# Reading a nanobody interface, change by change

The starting design is a 117-residue nanobody set against a DUF6455 domain-containing protein from Paracoccaceae, or possibly one domain of it. Every structure and binding outcome here is predicted, not measured.

Target: MDKATFARHSALLQKMAHALDVDLGQALLDGRLAQFPYRDLVSRCAGCDGTQDCERWLDAHMAGAAEAPAYCRNRAVFAHLKGIAQPRSDR

Starting nanobody: EVQLVESGGGLVQTGGSLRLSCTASGSIDDDFVLGWYRQVPGTQYELVAGILFPWYIRYEDSVKGRFTISRDNAKNTLYLQMNSLKPEDTGMYYCAGVDLETNDESWGQGTQVTVSS

The predicted pose of the binder on its target:
């Protein structure tokens, strides 16, 4: 993956983490991404066909969101890093 | 492969100050997560302070207000200014980092900090 593609999708990944209230920086510093290397998260995002939908979603959710959109290839990783069950699935 | 070399450790009295430096062998950019970790032998590493991007900084609660992390990308150097040192700050201090693009992890060999009563 070239540097420009990495930088673009790294920025999208960070914006998504921020919208989900996931502190990726702390997770990196605490070693919590050992099973989900940062470059692999970026690669999943770079392989996504929904980048334009993702950018629109991020613009609409600048104040935050409880979960990633369904097409996000990193949705499960973000849910894991939040460490919470969805409210409707808390049973 | 970025190599990290620490310097600036030593023996200091309680209340004293030290400045640790960590020089990288190659160019580092904002996609390189850097931090200072410390260890008393036989224990796990403890994050002391970390820096990601120019604006994302974290400190362990016990060092807040006393320690300051900074980086100078033009000099490929990470700093830890340690003020008001206490005996419990004694340990081996390591500079460590992860290249976010390659996932390569780098650790220095460590520098000893000893704070006497």
């Amino acid at each position: 993956m070239d540097k420009a593609t990495f930088a673009r999708h790294s920025a999208l990944l960070q914006k998504m983490a921020h919208a989900l209230d996931v502190d990726l920086g702390q997770a990196l510093l605490d070693g919590r991404l050992a099973q989900f290397p940062y470059r692999d998260l970026v690669s999943r995002c770079a392989g996504c066909d929904g980048t334009q939908d993702c950018e629109r979603w991020l613009d609409a959710h600048m104040a935050g969101a409880a979960e990633a959109p369904a097409y996000c290839r990193n949705r499960a990783v973000f849910a894991h890093l939040k460490g919470i069950a969805q409210p409707r699935s808390d049973r | 492969e970025v190599q990290l070399v620490e310097s600036g450790g030593g023996l200091v009295q309680t209340g004293g100050s030290l400045r640790l430096s960590c020089t990288a062998s190659g160019s580092i950019d904002d996609d390189f997560v850097l931090g200072w970790y410390r260890q008393v032998p036989g224990t796990q590493y403890e994050l002391v302070a970390g820096i990601l991007f120019p604006w994302y900084i974290r400190y362990e609660d016990s060092v807040k207000g006393r320690f300051t992390i900074s980086r100078d990308n033009a000099k490929n150097t990470l700093y830890l200014q340690m003020n008001s040192l206490k005996p419990e700050d004694t340990g081996m201090y390591y500079c460590a980092g992860v290249d976010l693009e390659t996932n390569d992890e780098s650790w220095g060999q460590g520098t000893q900090v000893t704070v006497s009563s």

Numbering runs sequentially along each chain, without an antibody scheme. The nanobody's Val33 (CDR1) and framework residues Tyr37 and Leu47 gather around target Leu29. In CDR2, Phe53 rests on target Gln14, while Tyr56 and Arg58 engage target Asp23 and Gln26. In CDR3, Leu100 lies against target Leu28 and Tyr38, Glu101 pairs with target Lys3, and Asn103 meets target Pro37 and Arg39.

All changes are to the nanobody. Each variant is built from and compared with the reference, the best design so far.

## 1. p.Leu34Met and p.Asn103Gly

Problem: Are p.Leu34Met and p.Asn103Gly together neutral for binding?

Solution: No, they are predicted to be detrimental. In the reference, Leu34 in CDR1 only grazes target Leu29, and Asn103 packs against target Pro37 and Arg39. The variant cannot be placed reliably on the target. Glycine removes a packing side chain and methionine may disturb CDR1, but their effects cannot be separated.

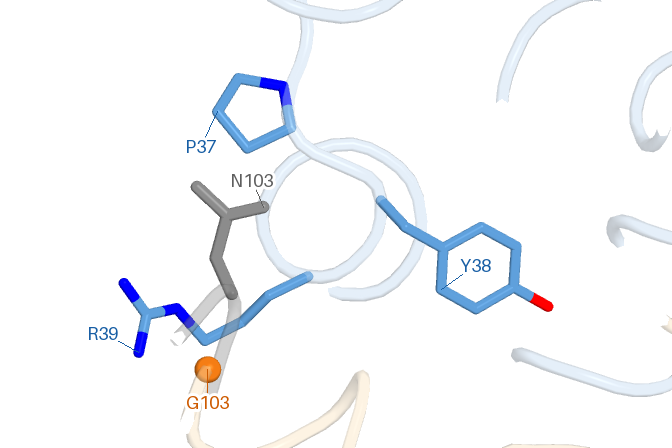
Position 103 in p.Asn103Gly near target Pro37, Tyr38 and Arg39, with the old side chain gray, the new orange and target residues blue. Only one of the repeated predictions is pictured each time, with dashes for its possible hydrogen bonds; the discussion ignores those that don't recur across predictions.

## 2. p.Asp31Glu and p.Tyr56Leu

Problem: With p.Asp31Glu and p.Tyr56Leu, would the nanobody hold the target more firmly?

Solution: No, less firmly, by prediction. Asp31 in CDR1 merely brushes target Phe6, whereas Tyr56 packs on target Asp23 and Gly25 and hydrogen-bonds to Asp23 and the Gln26 backbone. No convincing pose emerges for the variant. Leucine lacks both ring and hydroxyl, making it the likelier cause.

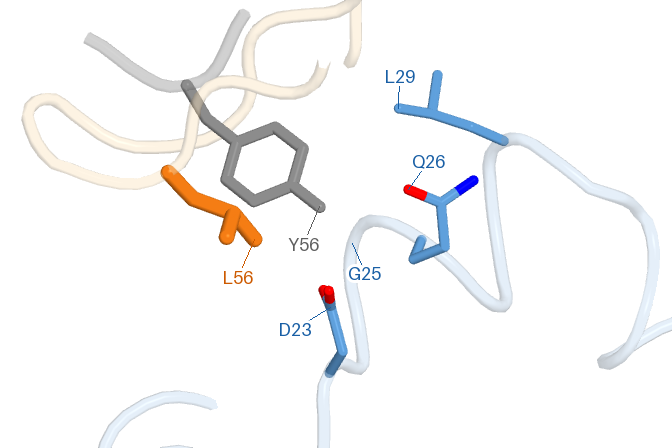
The p.Tyr56Leu change beside target Asp23, Gly25, Gln26 and Leu29.

## 3. p.Leu34Arg and p.Tyr56Lys

Problem: Where does the variant with p.Leu34Arg and p.Tyr56Lys stand in binding?

Solution: It is predicted to fall behind the reference. Again the pose is uncertain. Lysine could in principle pair with target Asp23, but it lacks tyrosine's flat packing surface. Arginine also puts a charge at hydrophobic position 34, so either change could be responsible.

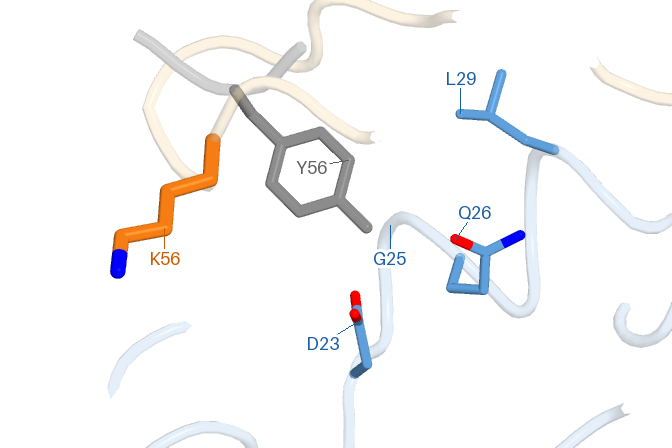
The p.Tyr56Lys change beside target Asp23, Gly25, Gln26 and Leu29.

## 4. p.Phe53Gly and p.Asn103Glu

Problem: Do p.Phe53Gly and p.Asn103Glu leave binding unchanged?

Solution: Yes, they are about neutral in the prediction. Packing fades to glancing contact at both sites, position 53 on target Gln14 and position 103 on target Pro37 and Arg39. Nanobody Tyr37 and Tyr56 also lose hydrogen bonds. CDR1 may compensate, as Asp30 bonds through its backbone to target Gln14 and Asp31 reaches target Phe6 and Ser10.

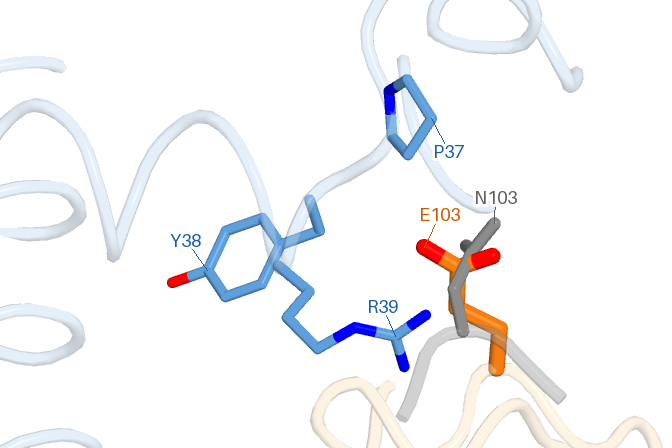
The p.Asn103Glu change beside target Pro37, Tyr38 and Arg39.

## 5. p.Glu101Asp and p.Glu105Arg

Problem: Would p.Glu101Asp and p.Glu105Arg, both in CDR3, give a firmer hold?

Solution: Yes, a far firmer predicted hold, and this variant becomes the reference. The pose shifts. Where Glu101 met target Lys3 and Phe6, the shorter Asp101 forms a salt bridge with target Arg39, as nanobody Asp31 now does too. Glu105 had no steady contact, but Arg105 hydrogen-bonds to the backbone of target Leu28 and Leu29.

Arginine is a long hydrogen-bond donor, well suited to backbone carbonyls near a helix end. The new polar contacts plausibly outweigh the packing lost by nanobody Phe53 and Leu100, though neither change can claim the gain alone.

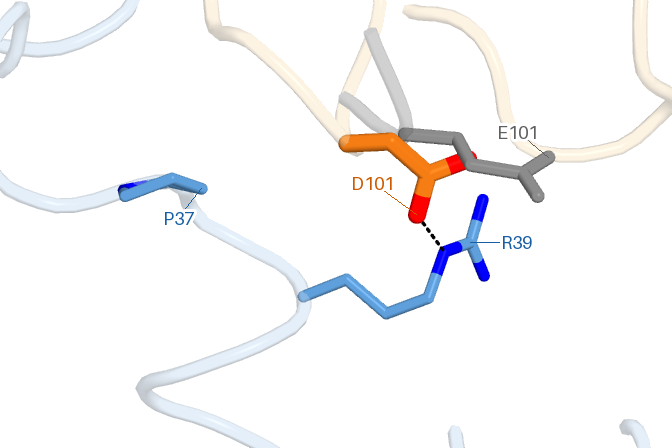
The p.Glu101Asp change near target Pro37 and Arg39, with the old binder laid onto the new pose.

## 6. p.Val98Met

Problem: Where does p.Val98Met, in CDR3, stand relative to the new reference?

Solution: About level in predicted binding, so it is not kept. Methionine packs on target Leu28, as valine already does. Nanobody Asp31 gains contact with target Phe6, but Val33 leaves target Leu29 and Arg105 loses its bond to target Leu28. The longer side chain seems to rearrange contacts without net benefit.

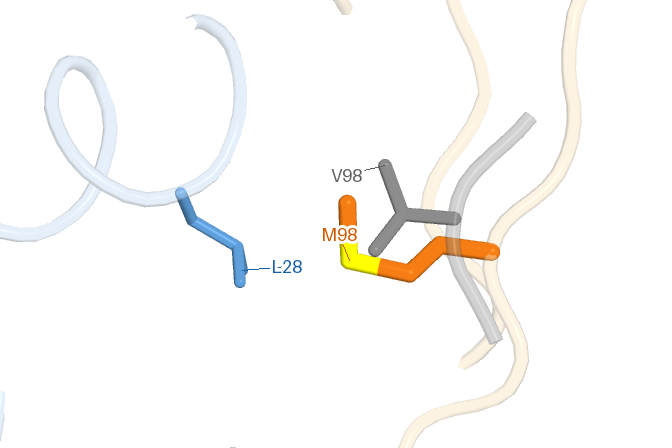
The p.Val98Met change beside target Leu28.

## 7. p.Asp29Gln

Problem: Is p.Asp29Gln a neutral change as far as binding goes?

Solution: Yes, it is predicted to be neutral. Neither side chain at this CDR1 position makes steady contact with the target, which probably explains why removing the charge matters little.

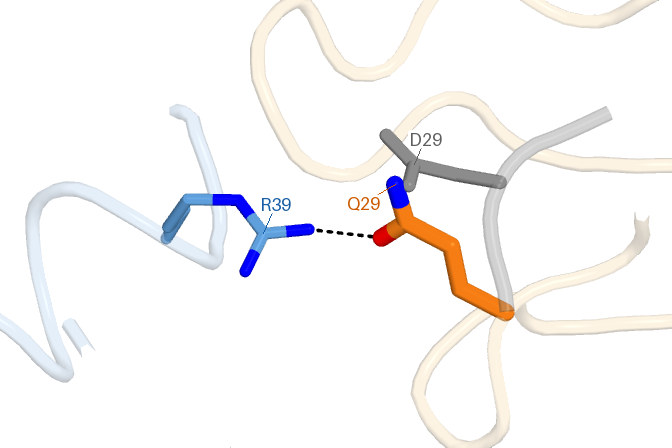
The p.Asp29Gln change, with target Arg39 drawn.

## 8. p.Asp31Ala

Problem: Would p.Asp31Ala tighten the nanobody's grip?

Solution: No, the predicted grip is weaker. In the reference, Asp31 forms salt bridges with target Lys3 and Arg39. Alanine makes no lasting contact, and new packing of nanobody Val33 on target Leu28 does not make up for it. This single change suggests that the acid matters because it faces positive charges.

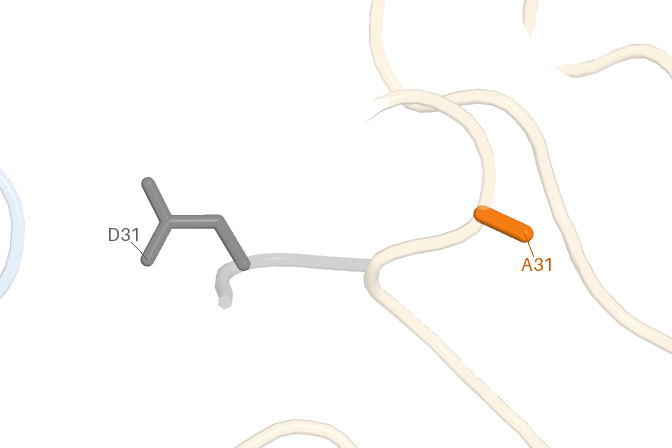
The p.Asp31Ala change, with the old binder laid onto the new pose and no target residue close enough to draw.

## 9. p.Pro54Glu and p.Asn103Glu

Problem: How does the variant with p.Pro54Glu and p.Asn103Glu compare in binding?

Solution: It trails the reference in the prediction. Position 54, in CDR2, has no steady contact either way. Asn103 here hydrogen-bonds to the backbone of target Leu33, Phe36 and Tyr38, while glutamate, unable to donate such bonds through its side chain, keeps only the link to Tyr38. The salt bridge from nanobody Asp31 to target Arg39 goes too. These losses may explain the result, although removing proline could also loosen CDR2.

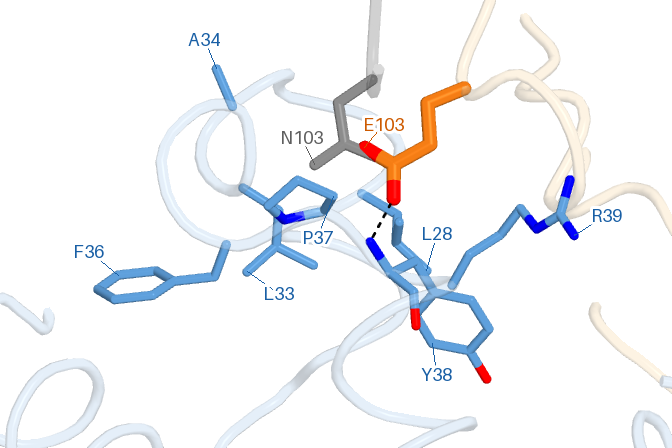
The p.Asn103Glu change among target Leu33, Phe36, Pro37 and Tyr38.

## 10. p.Val33Glu

Problem: Is p.Val33Glu neutral for binding?

Solution: No, it is computed to be detrimental. Valine packs on target Leu29, and glutamate lies against target Leu28 instead. Contact survives, but a carboxylate beside leucines probably gives up water without finding a charged partner.

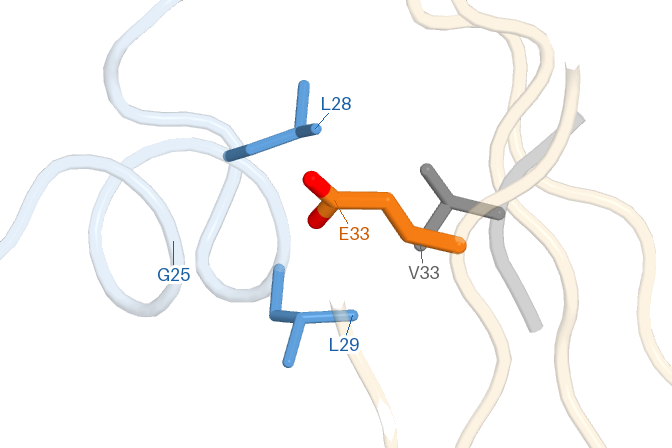
The p.Val33Glu change beside target Gly25, Leu28 and Leu29.

## 11. p.Phe32Tyr and p.Arg58His

Problem: With p.Phe32Tyr and p.Arg58His, would the target be held more firmly?

Solution: Yes, more firmly, as modelled, and both changes enter the reference. Position 32, in CDR1, stays clear of the target. Arg58 had a salt bridge to target Asp23 and a hydrogen bond to Gln26, whereas His58 hydrogen-bonds to Asp23 and packs against it.

Nearby, nanobody Val33 gains target Leu28, Leu47 gains target Gln26, and Tyr37 swaps its hydrogen bond from the target's Leu29 backbone to Asp30. The compact ring may allow a snugger fit, but an indirect contribution from Tyr32 remains possible.

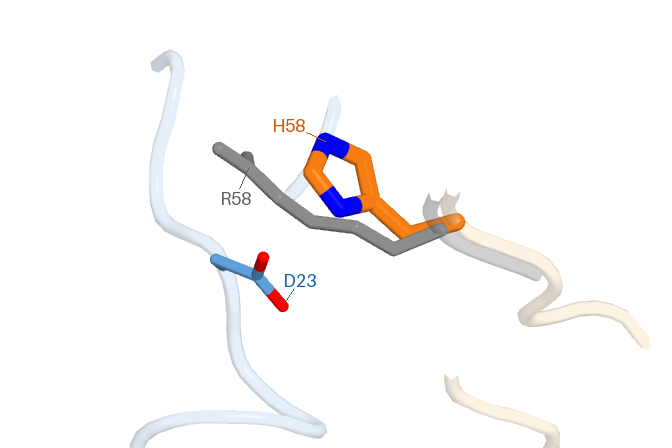
The p.Arg58His change beside target Asp23, with the old binder laid onto the new pose.

## 12. p.Leu34Phe and p.Gly35Leu

Problem: Where do p.Leu34Phe and p.Gly35Leu leave the nanobody's binding?

Solution: Far behind the reference, by prediction. Both original residues only skim target Leu29, and the variant finds no dependable pose. These positions usually help form the nanobody's own sheet, so extra bulk may distort the surface presented to the target.

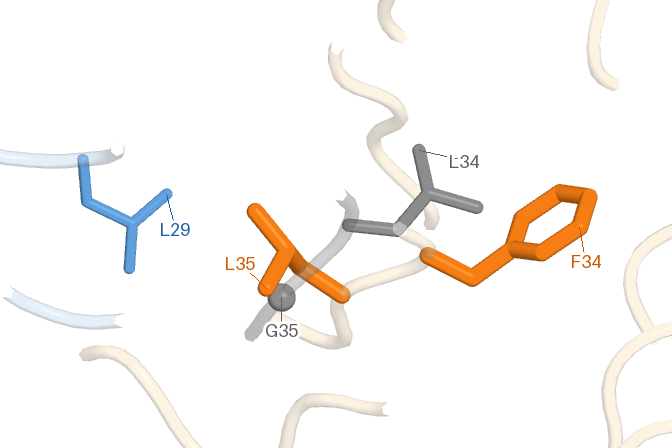
The p.Gly35Leu and p.Leu34Phe changes near target Leu29.

## 13. p.Val98Met

Problem: On the present reference, is p.Val98Met a neutral change?

Solution: No, it is predicted to be beneficial, and it is carried forward. Since variant 11, Val98 has packed on target Leu29 instead of Leu28. Methionine reaches Leu28, and nanobody Arg105 gains packing on target Gly31, although Leu100 and Asn103 lose hydrogen bonds to the target backbone. The extra length plausibly helps because it restores a missing contact, whereas in variant 6 valine already supplied it.

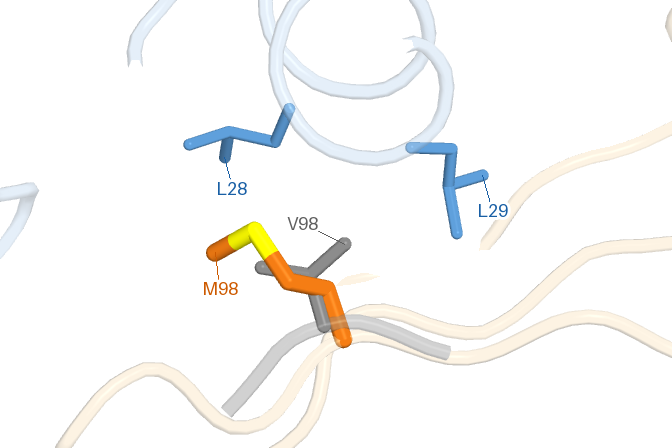
The p.Val98Met change beside target Leu28 and Leu29.

## 14. p.Trp55Gly and p.Asn103Glu

Problem: Would p.Trp55Gly and p.Asn103Glu strengthen the hold?

Solution: No, the predicted hold is far weaker. Trp55 in CDR2 lies across target Ala11, Gln14, Lys15 and His18, with a backbone hydrogen bond to Gln14. Asn103 by now hardly meets target Ala34 and Pro37. The variant has no trustworthy pose, and losing the broad indole ring from the helix face is the likelier reason.

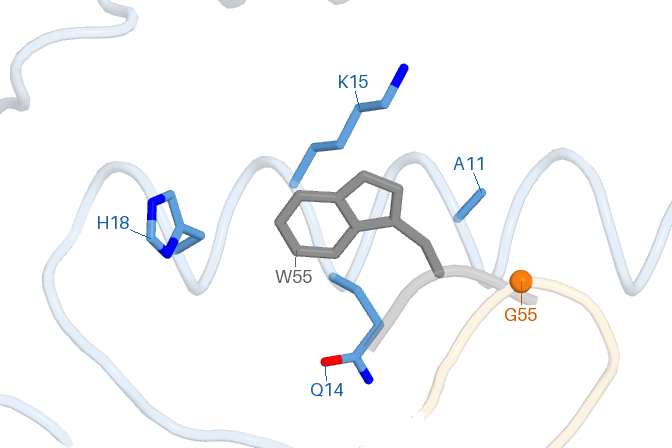
The p.Trp55Gly change against target Ala11, Gln14, Lys15 and His18.

## 15. p.Asn103Glu and p.Asp104Glu

Problem: Where does the variant with p.Asn103Glu and p.Asp104Glu stand?

Solution: Level with the reference in predicted binding, so neither change is kept. Glu103 turns a marginal contact into packing on target Pro37, and neighbouring position 104 remains out of contact. With the bonds asparagine made before variant 9 already gone, there seems little to lose. This also points to Trp55 as the costly loss in variant 14.

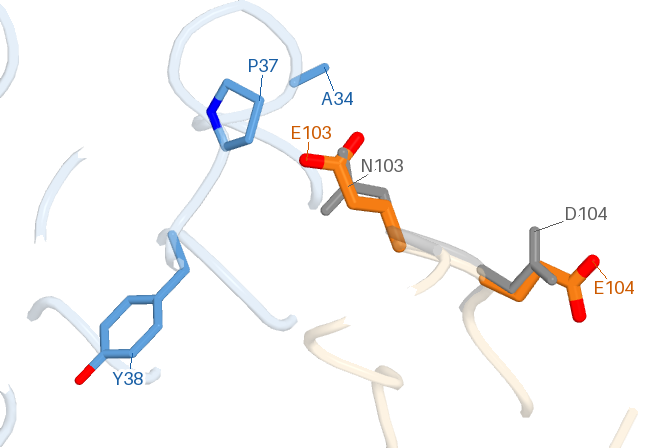
The p.Asn103Glu and p.Asp104Glu changes near target Ala34, Pro37 and Tyr38.

## 16. p.Phe53Gly

Problem: Is p.Phe53Gly, on its own, neutral for binding?

Solution: No, it is predicted to be strongly detrimental. Phe53 packs on target Ala7, and its backbone bonds to target Gln14. Glycine keeps neither contact. Nanobody Leu52 and Pro54 lose packing as well, while Trp55 moves toward target Phe6, Ala7 and Ser10. The ring appears to seat the whole loop in this pose, a role it may have lacked in the earlier pose of variant 4.

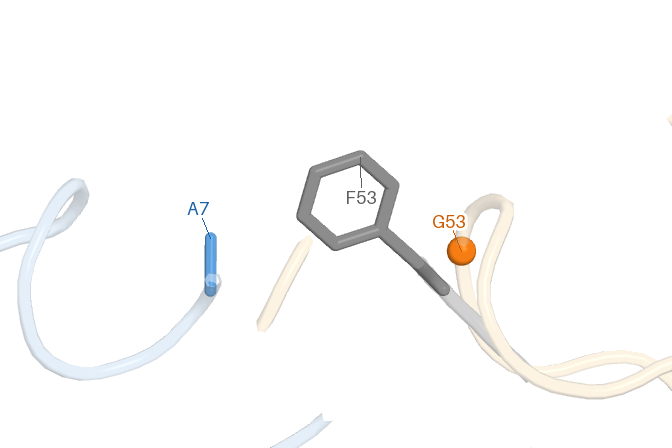
The p.Phe53Gly change beside target Ala7.

## 17. p.Leu34Pro and p.Leu100Met

Problem: Would p.Leu34Pro and p.Leu100Met hold the target more firmly?

Solution: No, far less firmly in the prediction. Locally both add contact. Pro34 packs on target Leu29, and Met100 extends leucine's packing on target Tyr38 to Arg39, with backbone bonds to both. But the pose shifts, nanobody Asp31 loses its salt bridge to target Arg39, and Val33 leaves the target leucines. Proline may distort the strand, though the changes are not tested apart.

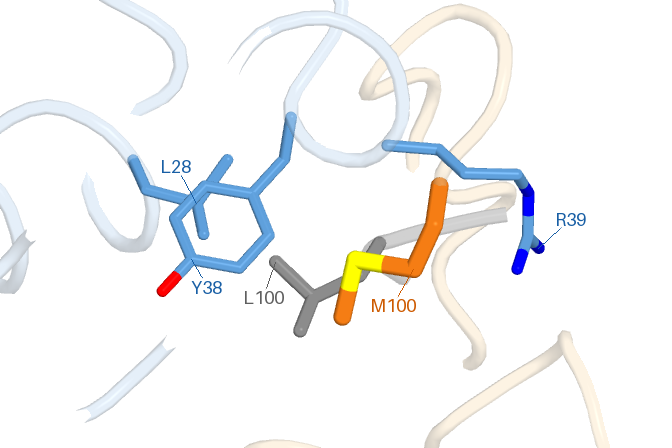
The p.Leu100Met change beside target Leu28, Tyr38 and Arg39.

## The final design

The best design is variant 13, carrying p.Phe32Tyr, p.Arg58His, p.Val98Met, p.Glu101Asp and p.Glu105Arg. Its predicted binding is far better than the starting design's, with moderate confidence in the interface.

Final nanobody: EVQLVESGGGLVQTGGSLRLSCTASGSIDDDYVLGWYRQVPGTQYELVAGILFPWYIHYEDSVKGRFTISRDNAKNTLYLQMNSLKPEDTGMYYCAGMDLDTNDRSWGQGTQVTVSS

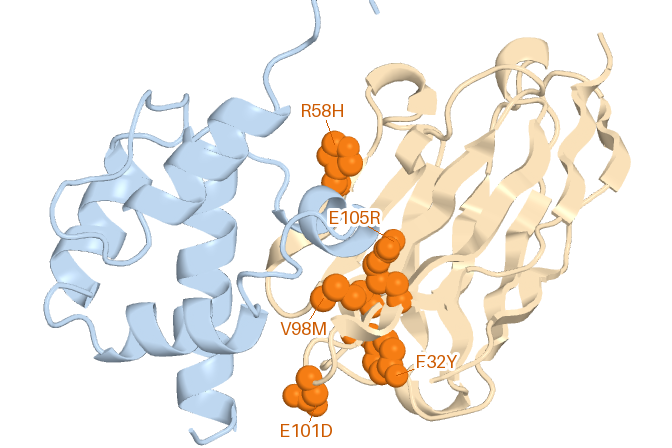
The whole final complex, with the target pale blue, the binder pale orange and side chains that differ from the start as orange spheres.

## What this target wants

The predictions favor hydrophobic cover for target Leu28 and Leu29, supplied by nanobody Val33, Tyr37, Leu47 and Met98, with Leu100 on target Tyr38. They favor aromatic bulk at nanobody positions 53 and 55 along the target helix from Ala7 to His18.

Around this packing, they favor acids at nanobody positions 31 and 101 facing target Arg39, and hydrogen-bonding rings at 56 and 58 facing target Asp23. A long donor at 105 suits the target's Leu29 backbone. Support for positions 56, 58, 101 and 105 comes only from paired changes.

In the final pose, the predictions argue against charge at nanobody position 33, loss of the acid at 31, and glycine at 53 or 55. Every variant that replaces Leu34 or Tyr56 also fares worse, though always alongside another change. Nanobody positions 29, 103 and 104 look more forgiving, provided the side chain being replaced has little contact to lose.